A nanobody against a bacterial methyltransferase DNA-binding domain

Target sequence: MKDLIEEIPKTMEKFMGCAGKMVKPSPNTVADLIANIHSGELATITQLRAQLANDFEVQTACPAAIMKSLVILSKSNPDAPYWRVIKNKGELIAKFPGGLLQHAQLLENEGLKIDPNKKTPVVIDFKSKLSTAFS

Starting nanobody sequence: EVQLVESGGGLVQAGGSLRLSCAASGSISSIIVMGWYRQAPGKQRVVVASILSDGGAYYSNSVKGRFTISRDNAKNTVYLQMNSLKPEDTAVYYCWLFDDDLADYWGQGTQVTVSS

This is the structural model for those sequences.
């Protein structure tokens, strides 16, 4: 799989928040990107999208393509730190192997605290743990 | 319906070589990843090697430098060349693929036994 640069369809501009071009990153590109997230740190999908948009000189990155690449990495390259990626409000990602419980365990092993009292678990104080490697 | 047909397993002396192959057939959409997992007795199934459709390969640390994965996209076939085999490589090896609908498909497994 290779990185794809596509025009944002006019029907998708409101959802994407812009017009122009987007990148659909490959698993290798996402692996290289998330390698910068160290143990005890996190990155949101929004942070990854912004960095990819900058790196590829396009207006945005496709969030579905990022998620697909993370799921592929979680199964094909378990050394890539896919578990350090969270959703934009600090939510864990159910699509990872072992579901929300395993995602929580991987993060807890790295000293992060998870709020168990929500339908989708959230990293407590996640903003303070966001990596500074991204824009 | 997707079918994975594995071949090439067997019994080999330590230091020897084996070549696994696995052909995918049936109603296959776009195959993103092919590869092998292995399961040793009493252990969980773990990835050994995987290869993306563009040729990007991953190897677990225990097999780097000894195993080589390759694929033939036209034949939907993945190969694992296993050199310098060790008794620790003894396991059932499962062919695996992952499609662009995020579905996994598994072979039935082939036994690899490495004697000292």
């Amino acid at each position: 799989m290779k990185d794809l640069i596509e025009e944002i369809p006019k029907t998708m501009e409101k959802f994407m928040g812009c017009a122009g071009k987007m990148v659909k990153p490959s698993p290798n590109t996402v692996a290289d990107l998330i390698a910068n997230i160290h143990s005890g740190e996190l990155a949101t999908i929004t942070q990854l999208r912004a960095q990819l948009a900058n790196d590829f000189e396009v207006q945005t990155a496709c969030p579905a393509a990022i998620m697909k690449s993370l799921v592929i990495l979680s199964k094909s390259n378990p050394d890539a730190p896919y578990w350090r990626v969270i959703k934009n409000k600090g939510e864990l990602i159910a699509k990872f192997p072992g579901g929300l419980l395993q995602h929580a365990q991987l993060l807890e092993n790295e000293g992060l605290k998870i709020d168990p009292n929500k339908k989708t678990p959230v990293v407590i104080d996640f903003k303070s743990k966001l990596s500074t490697a991204f824009s | 319906e997707v079918q994975l047909v594995e071949s090439g397993g067997g019994l080999v002396q330590a230091g020897g070589s084996l070549r696994l192959s696995c052909a995918a057939s049936g109603s296959i959409s776009s195959i993103i990843v092919m590869g092998w997992y292995r399961q040793a007795p009493g252990k969980q199934r773990v990835v050994v090697a995987s290869i993306l459709s563009d040729g990007g390969a991953y190897y677990s640390n225990s097999v780097k430098g000894r195993f080589t994965i390759s694929r033939d996209n036209a034949k939907n076939t993945v190969y694992l060349q296993m050199n310098s085999l060790k008794p620790e490589d003894t396991a059932v090896y499962y062919c695996w693929l992952f499609d662009d609908d995020l579905a996994d498909y598994w072979g039935q497994g082939t036994q690899v036994t490495v004697s000292s």

The target is a bacterial protein annotated as containing a methylated-DNA-[protein]-cysteine S-methyltransferase DNA-binding domain. Its site comprises Pro27, Asn28, Lys68, Val71, Ile72, Leu73, Lys75 and Ser76 in helices, and Met1, Asn77, Pro78 and Asp79 in loops. Every structure and binding outcome here is computed, and none is measured. Numbering runs sequentially along each chain, without an antibody numbering scheme.

Each candidate changes the nanobody and is compared with the incumbent, the best design so far. The starting sequence is the first incumbent.

What happens to binding of the target when the binder carries Leu52→Ile in CDR2?

Prediction: Binding probably deteriorates. The binder's Leu52 rests against the target's Pro27, while the isoleucine version cannot be placed confidently on the target. The two side chains are equally large and similarly hydrophobic, so shape is the likely issue: isoleucine branches closer to the backbone and may fit less comfortably. The incumbent stays.

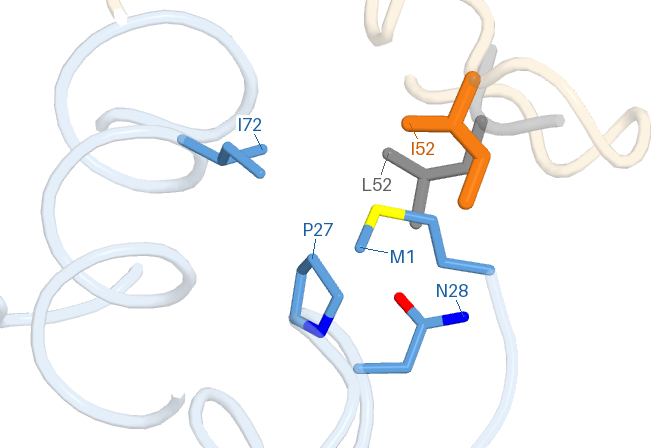
Leu52→Ile, with the old side chain in gray, the new one in orange, and target residues Met1, Pro27, Asn28 and Ile72 in blue. Each close-up shows one of several predicted models, with close polar atoms joined by dashes; only those that persist from model to model count as bonds in the text.

In the computational model, does Asp100→Glu in CDR3 tighten or loosen the complex with the target?

Prediction: Neither; the modelled complex is about as tight as before. Both residues hydrogen-bond to the target's Lys68 through their own backbone. A backbone bond need not depend on side-chain length, and the negative charge is preserved, which may explain the tolerance. With nothing gained, Asp100 stays.

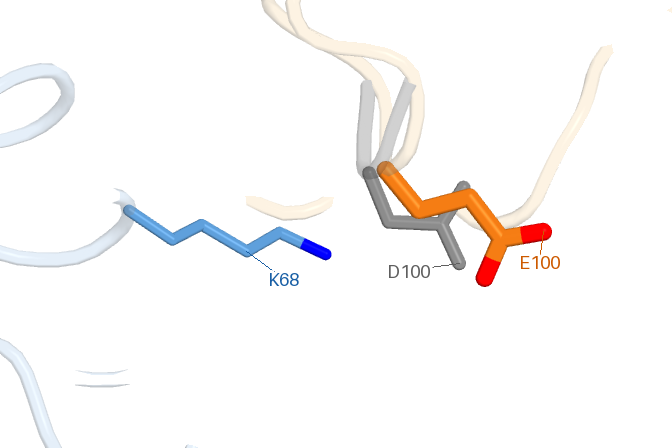
Asp100→Glu beside the target's Lys68.

Evaluate Tyr58→Leu in CDR2 together with Asp100→Phe: better binder, worse binder, or equivalent?

Prediction: Worse binder. In the incumbent, Tyr58 lies along the target's Ser76, Asn77, Pro78 and Asp79 and hydrogen-bonds to Asp79, while Asp100 makes its backbone bond to the target's Lys68. The candidate has no reliable binding geometry. Both changes put a hydrophobic group near a charged target residue, so either could be responsible, and neither is kept.

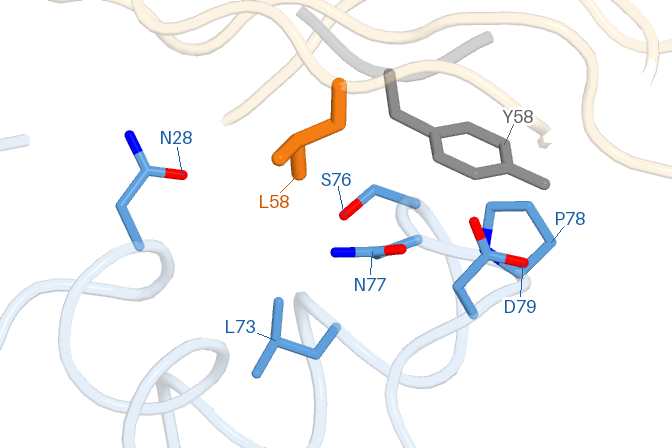
Tyr58→Leu with the target's Asn28, Leu73, Ser76, Asn77, Pro78 and Asp79.

Does Tyr58→Phe on its own do anything to binding at all?

Prediction: Yes, it weakens it. Phenylalanine keeps the ring but lacks the hydroxyl, the only side-chain group with which tyrosine can hydrogen-bond to the target's Asp79. No trustworthy complex emerges. The inference is that a ring alone is insufficient against this polar loop, and Tyr58 remains in place.

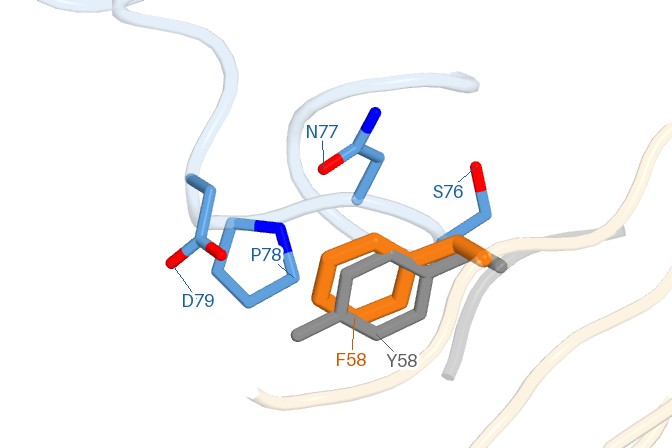
Tyr58→Phe beside the target's Ser76, Asn77, Pro78 and Asp79.

How does binding respond when the binder carries Ile32→Glu in CDR1 along with Tyr58→Lys?

Prediction: Binding probably deteriorates. The binder's Ile32 sits against the target's Met1 and Ile72, a hydrophobic patch where a carboxylate would be costly to bury. Lysine at 58 could in principle pair with the target's Asp79, but it gives up tyrosine's broad contact with the loop. The candidate's placement is too uncertain to test either idea, and both changes are dropped.

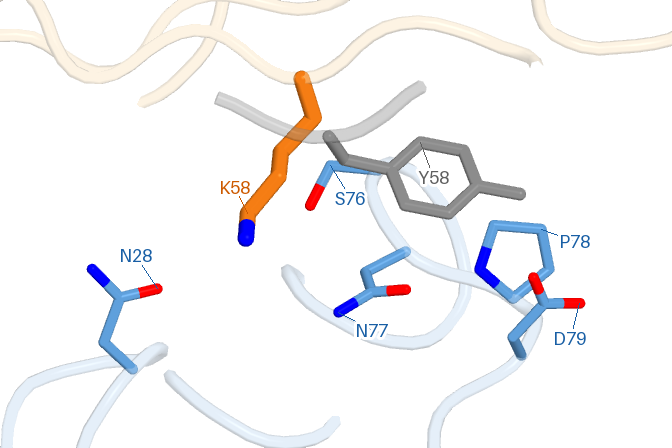
Tyr58→Lys with the target's Asn28, Ser76, Asn77, Pro78 and Asp79.

In the model, does Tyr58→Val combined with Asp100→Thr tighten or loosen the complex?

Prediction: It loosens the complex. Valine is short and has no polar group to replace the tyrosine's bond to the target's Asp79. Threonine could still offer a backbone bond to the target's Lys68, but it removes a negative charge near that lysine. With no dependable arrangement to inspect, the loss cannot be assigned to either change. The incumbent stands.

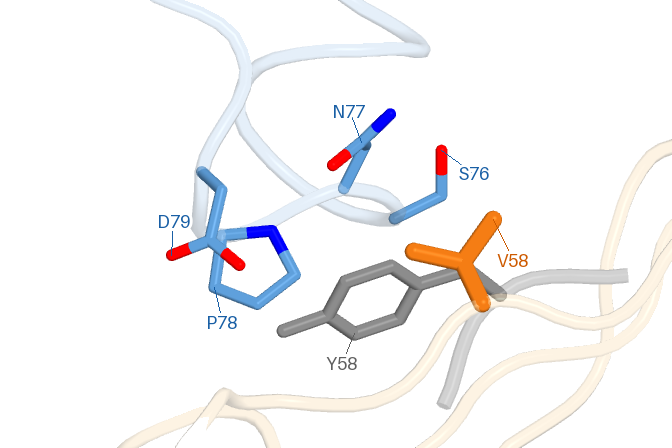
Tyr58→Val next to the target's Ser76, Asn77, Pro78 and Asp79.

Evaluate Asp104→Tyr in CDR3: is the binder better, worse, or equivalent?

Prediction: Worse binder. The binder's Asp104 lies against the target's Lys75 and forms a salt bridge with it. Tyrosine is bulkier and uncharged, and the model finds no convincing way to seat this candidate. Since only one position differs, the result suggests that the charge pair is worth preserving. Asp104 is retained.

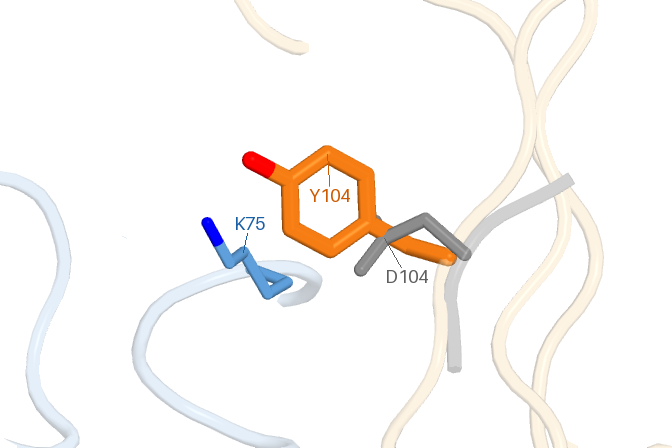
Asp104→Tyr beside the target's Lys75.

Does Gly56→Asp in CDR2 have any effect on binding?

Prediction: Yes, it weakens it. The binder's Gly56 only grazes the target's Asn28, and the aspartate version has no well-defined position on the target. So faint a contact does not explain the loss. Glycine can adopt backbone angles that other residues find difficult, so it may help CDR2 turn. It stays.

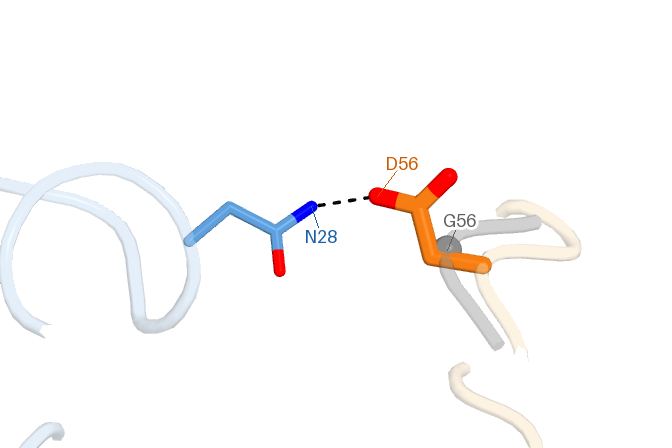
Gly56→Asp near the target's Asn28.

What happens to binding when the binder carries both Leu52→Tyr and Tyr58→Gln?

Prediction: Binding probably improves, and by a large margin. Where Leu52 met only the target's Pro27, Tyr52 spreads across Met1, Pro27 and Ile72 and hydrogen-bonds to Ser76. A hydrophobic ring tipped with a hydroxyl seems well suited to this nonpolar patch with a serine at its edge.

Gln58 touches only the target's Asn77, giving up most of the old tyrosine's contacts. The binder's framework now engages that loop: Ser60 meets the target's Pro78, and Lys64 forms a salt bridge with the target's Asp79. Meanwhile the binder's Asp54 stops packing against the target's Met1. The gain belongs to the pair, since neither change is tested alone, and this candidate becomes the incumbent.

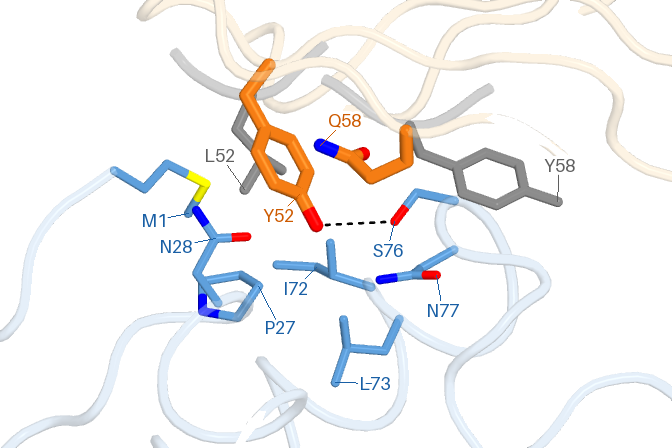
Leu52→Tyr and Tyr58→Gln with the target's Met1, Pro27, Asn28, Ile72, Leu73, Ser76 and Asn77.

In the model, does Tyr52→Pro tighten or loosen the complex?

Prediction: It loosens the complex greatly. Proline has neither the reach to cover the target's Met1, Pro27 and Ile72 nor a hydroxyl for Ser76, and the candidate cannot be positioned with confidence. Proline also constrains the backbone and may distort CDR2, so the loss need not reflect missing contacts alone. Tyr52 is kept.

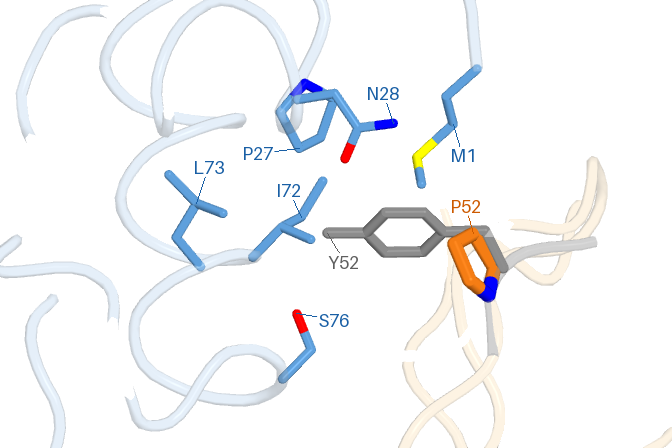
Tyr52→Pro among the target's Met1, Pro27, Asn28, Ile72, Leu73 and Ser76.

Evaluate Ser53→Asp in CDR2: better binder, worse binder, or equivalent?

Prediction: Better binder. Ser53 bonds to the backbone of the target's Met1 in the starting design, but has no consistent contact in the incumbent. Asp53 restores a hydrogen bond there, plausibly because a carboxylate is a good acceptor for the exposed start of the chain. In addition, the binder's Tyr52 now presses against the target's Ser76, and its Asp100 regains the backbone bond to the target's Lys68. Asp53 joins the incumbent.

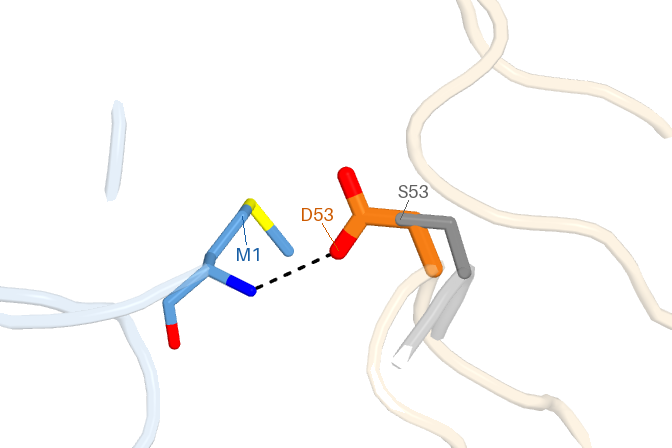
Ser53→Asp beside the target's Met1.

Does Trp96→Asn together with Asp100→Pro, both in CDR3, do anything to binding?

Prediction: Yes, it weakens it severely. The binder's Trp96 covers the target's Lys75 and Ser76, a surface that a small asparagine is unlikely to span. Asp100 by now holds the target's Lys68 through a salt bridge as well as the backbone bond, whereas proline is uncharged and may reshape the loop. No credible complex results, and either change could account for that. Both are discarded.

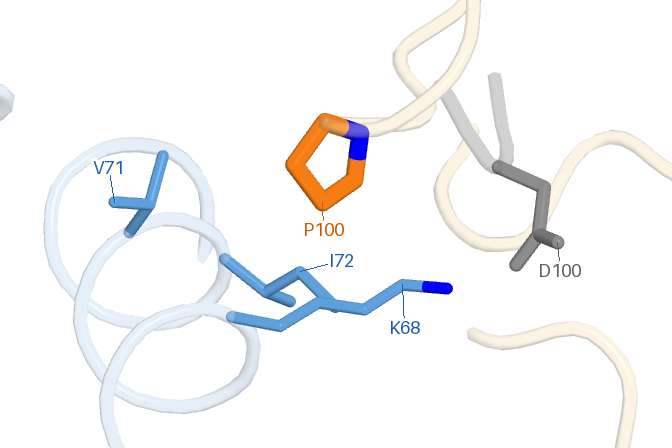
Asp100→Pro, with the variant overlaid on the earlier design's pose, near the target's Lys68, Val71 and Ile72.

What becomes of binding when the binder carries Gly56→Tyr?

Prediction: Binding probably deteriorates. Gly56 has no lasting contact in the incumbent. Tyr56 reaches the target's Asn28, but the binder's Tyr52 no longer packs against the target's Ser76. An added contact can thus accompany a poorer predicted fit. Two very different replacements have now lost ground here, which suggests that the loop benefits from glycine's small size or flexibility. Gly56 remains.

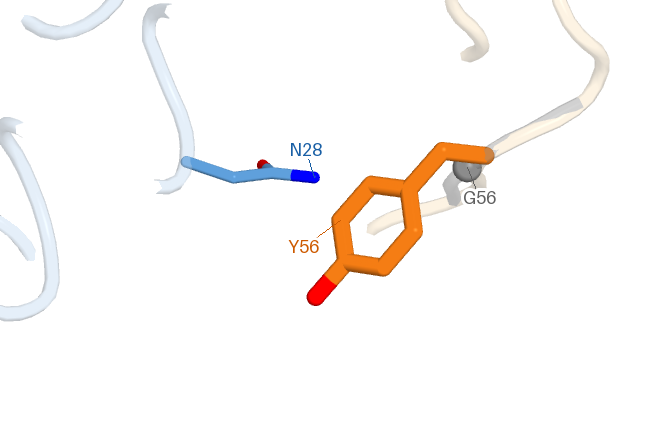
Gly56→Tyr beside the target's Asn28.

In the computational model, does Gln58→Phe tighten or loosen the complex?

Prediction: It loosens the complex markedly. Phenylalanine touches the target's Asn77 just as glutamine does, but the salt bridge between the binder's Lys64 and the target's Asp79 disappears. A rigid, nonpolar ring may leave the nearby framework less able to approach the loop. The incumbent keeps Gln58.

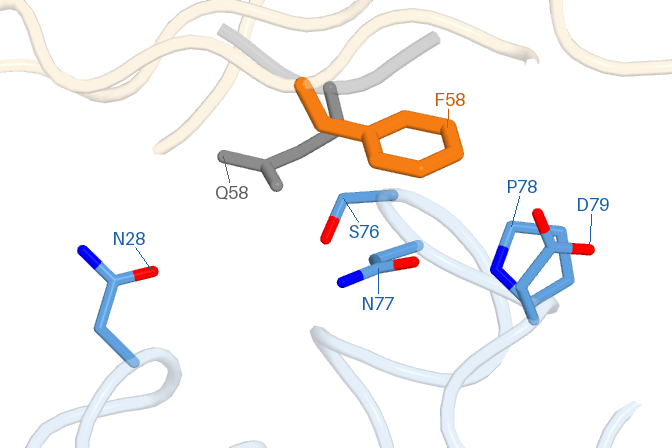
Gln58→Phe with the target's Asn28, Ser76, Asn77, Pro78 and Asp79.

Evaluate Phe98→Leu in CDR3: is the binder better, worse, or equivalent?

Prediction: Better binder. Phe98 lies against the target's Val71, Ile72 and Lys75, and Leu98 keeps Ile72 and Lys75 while letting go of Val71. Elsewhere, the binder's Leu102 gains contact with the target's Ile72, and its Tyr52 reaches the target's Asn28. The smaller side chain may let its neighbours settle closer while still giving the helix a hydrophobic partner. Leu98 is carried forward.

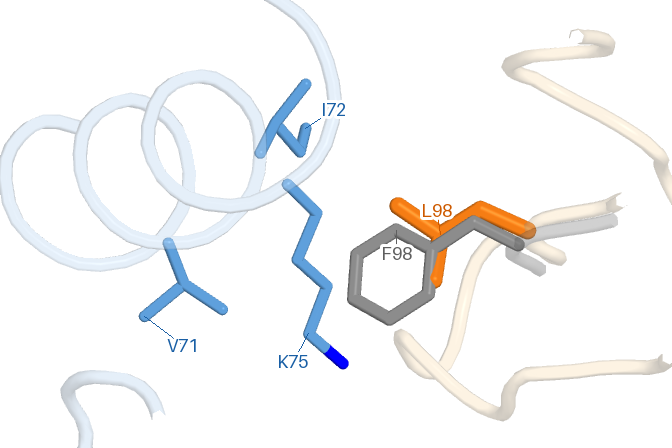
Phe98→Leu against the target's Val71, Ile72 and Lys75.

Does Ile31→Val in CDR1, combined with Gln58→Phe, affect binding at all?

Prediction: Yes, it weakens it. Neither residue at 31 makes a sustained contact with the target. Phe58 extends beyond glutamine's contact with the target's Asn77 to Ser76, Pro78 and Asp79, yet the binder's Lys64 again loses its salt bridge to Asp79. The repetition points to phenylalanine, although a contribution from Val31 cannot be excluded. Neither change is adopted.

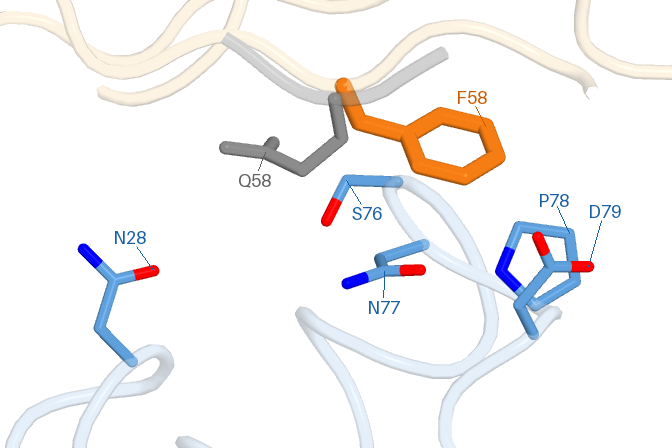
Gln58→Phe alongside the target's Asn28, Ser76, Asn77, Pro78 and Asp79.

What happens to binding when the binder carries Val33→Thr in CDR1 and Leu98→Phe?

Prediction: Binding probably deteriorates sharply. The binder's Val33 brushes the target's Met1, Ile72 and Ser76, while Thr33 brushes only the latter two. Phe98 recovers the target's Val71, but the binder's Leu102 loses the target's Ile72 and its Tyr52 loses the target's Met1. Restoring phenylalanine undoes an earlier predicted gain, and the size of this drop suggests that a polar threonine beside the hydrophobic patch adds a cost of its own. The incumbent holds.

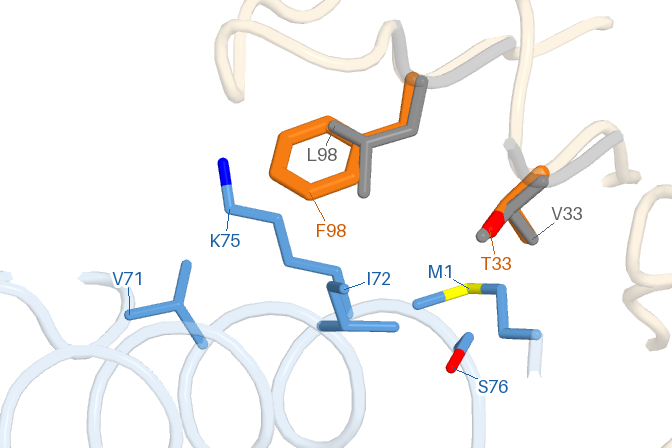
Leu98→Phe and Val33→Thr with the target's Met1, Val71, Ile72, Lys75 and Ser76.

The best design overall carries Leu52→Tyr, Ser53→Asp, Tyr58→Gln and Phe98→Leu. It is predicted to bind far better than the starting nanobody, and its interface is modelled with confidence.

Final sequence: EVQLVESGGGLVQAGGSLRLSCAASGSISSIIVMGWYRQAPGKQRVVVASIYDDGGAQYSNSVKGRFTISRDNAKNTVYLQMNSLKPEDTAVYYCWLLDDDLADYWGQGTQVTVSS

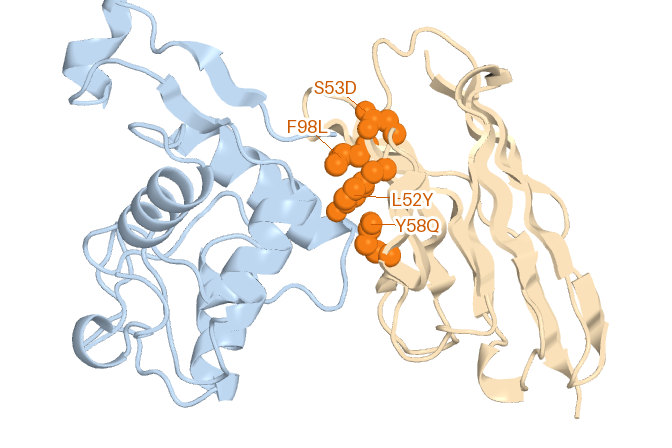
The whole final complex, with the target in pale blue, the binder in pale orange, and side chains that differ from the start as orange spheres.

Around the target's Met1, Pro27 and Ile72, the predictions favor hydrophobic cover from the binder's Ile32 and Tyr52, with the tyrosine also bonding to the target's Ser76. Along the helix bearing Val71 and Ile72, they prefer leucine to phenylalanine at binder position 98, next to Leu102. The binder's Trp96 covers the target's Lys75 and Ser76, whose backbones bond to the binder's Tyr37 and Ser50, respectively, though none of these three is tested alone.

At the edges, the predictions favor polar and charged partners. The binder's Asp53 and Asp54 meet the backbone of the target's Met1, Asp100 pairs with the target's Lys68 (an earlier candidate tolerates glutamate), and Asp104 pairs with the target's Lys75. Gln58, adopted together with Tyr52, meets the target's Asn77, while the framework's Val47 and Ser60 rest on the target's Pro78 and its Lys64 pairs with the target's Asp79.

The predictions argue against isoleucine or proline at binder position 52, aspartate or tyrosine in place of Gly56, phenylalanine at 58 and tyrosine at 104. More tentatively, they disfavor polar replacements at 32, 33 and 96 and uncharged ones at 100, all of which appear only alongside other changes.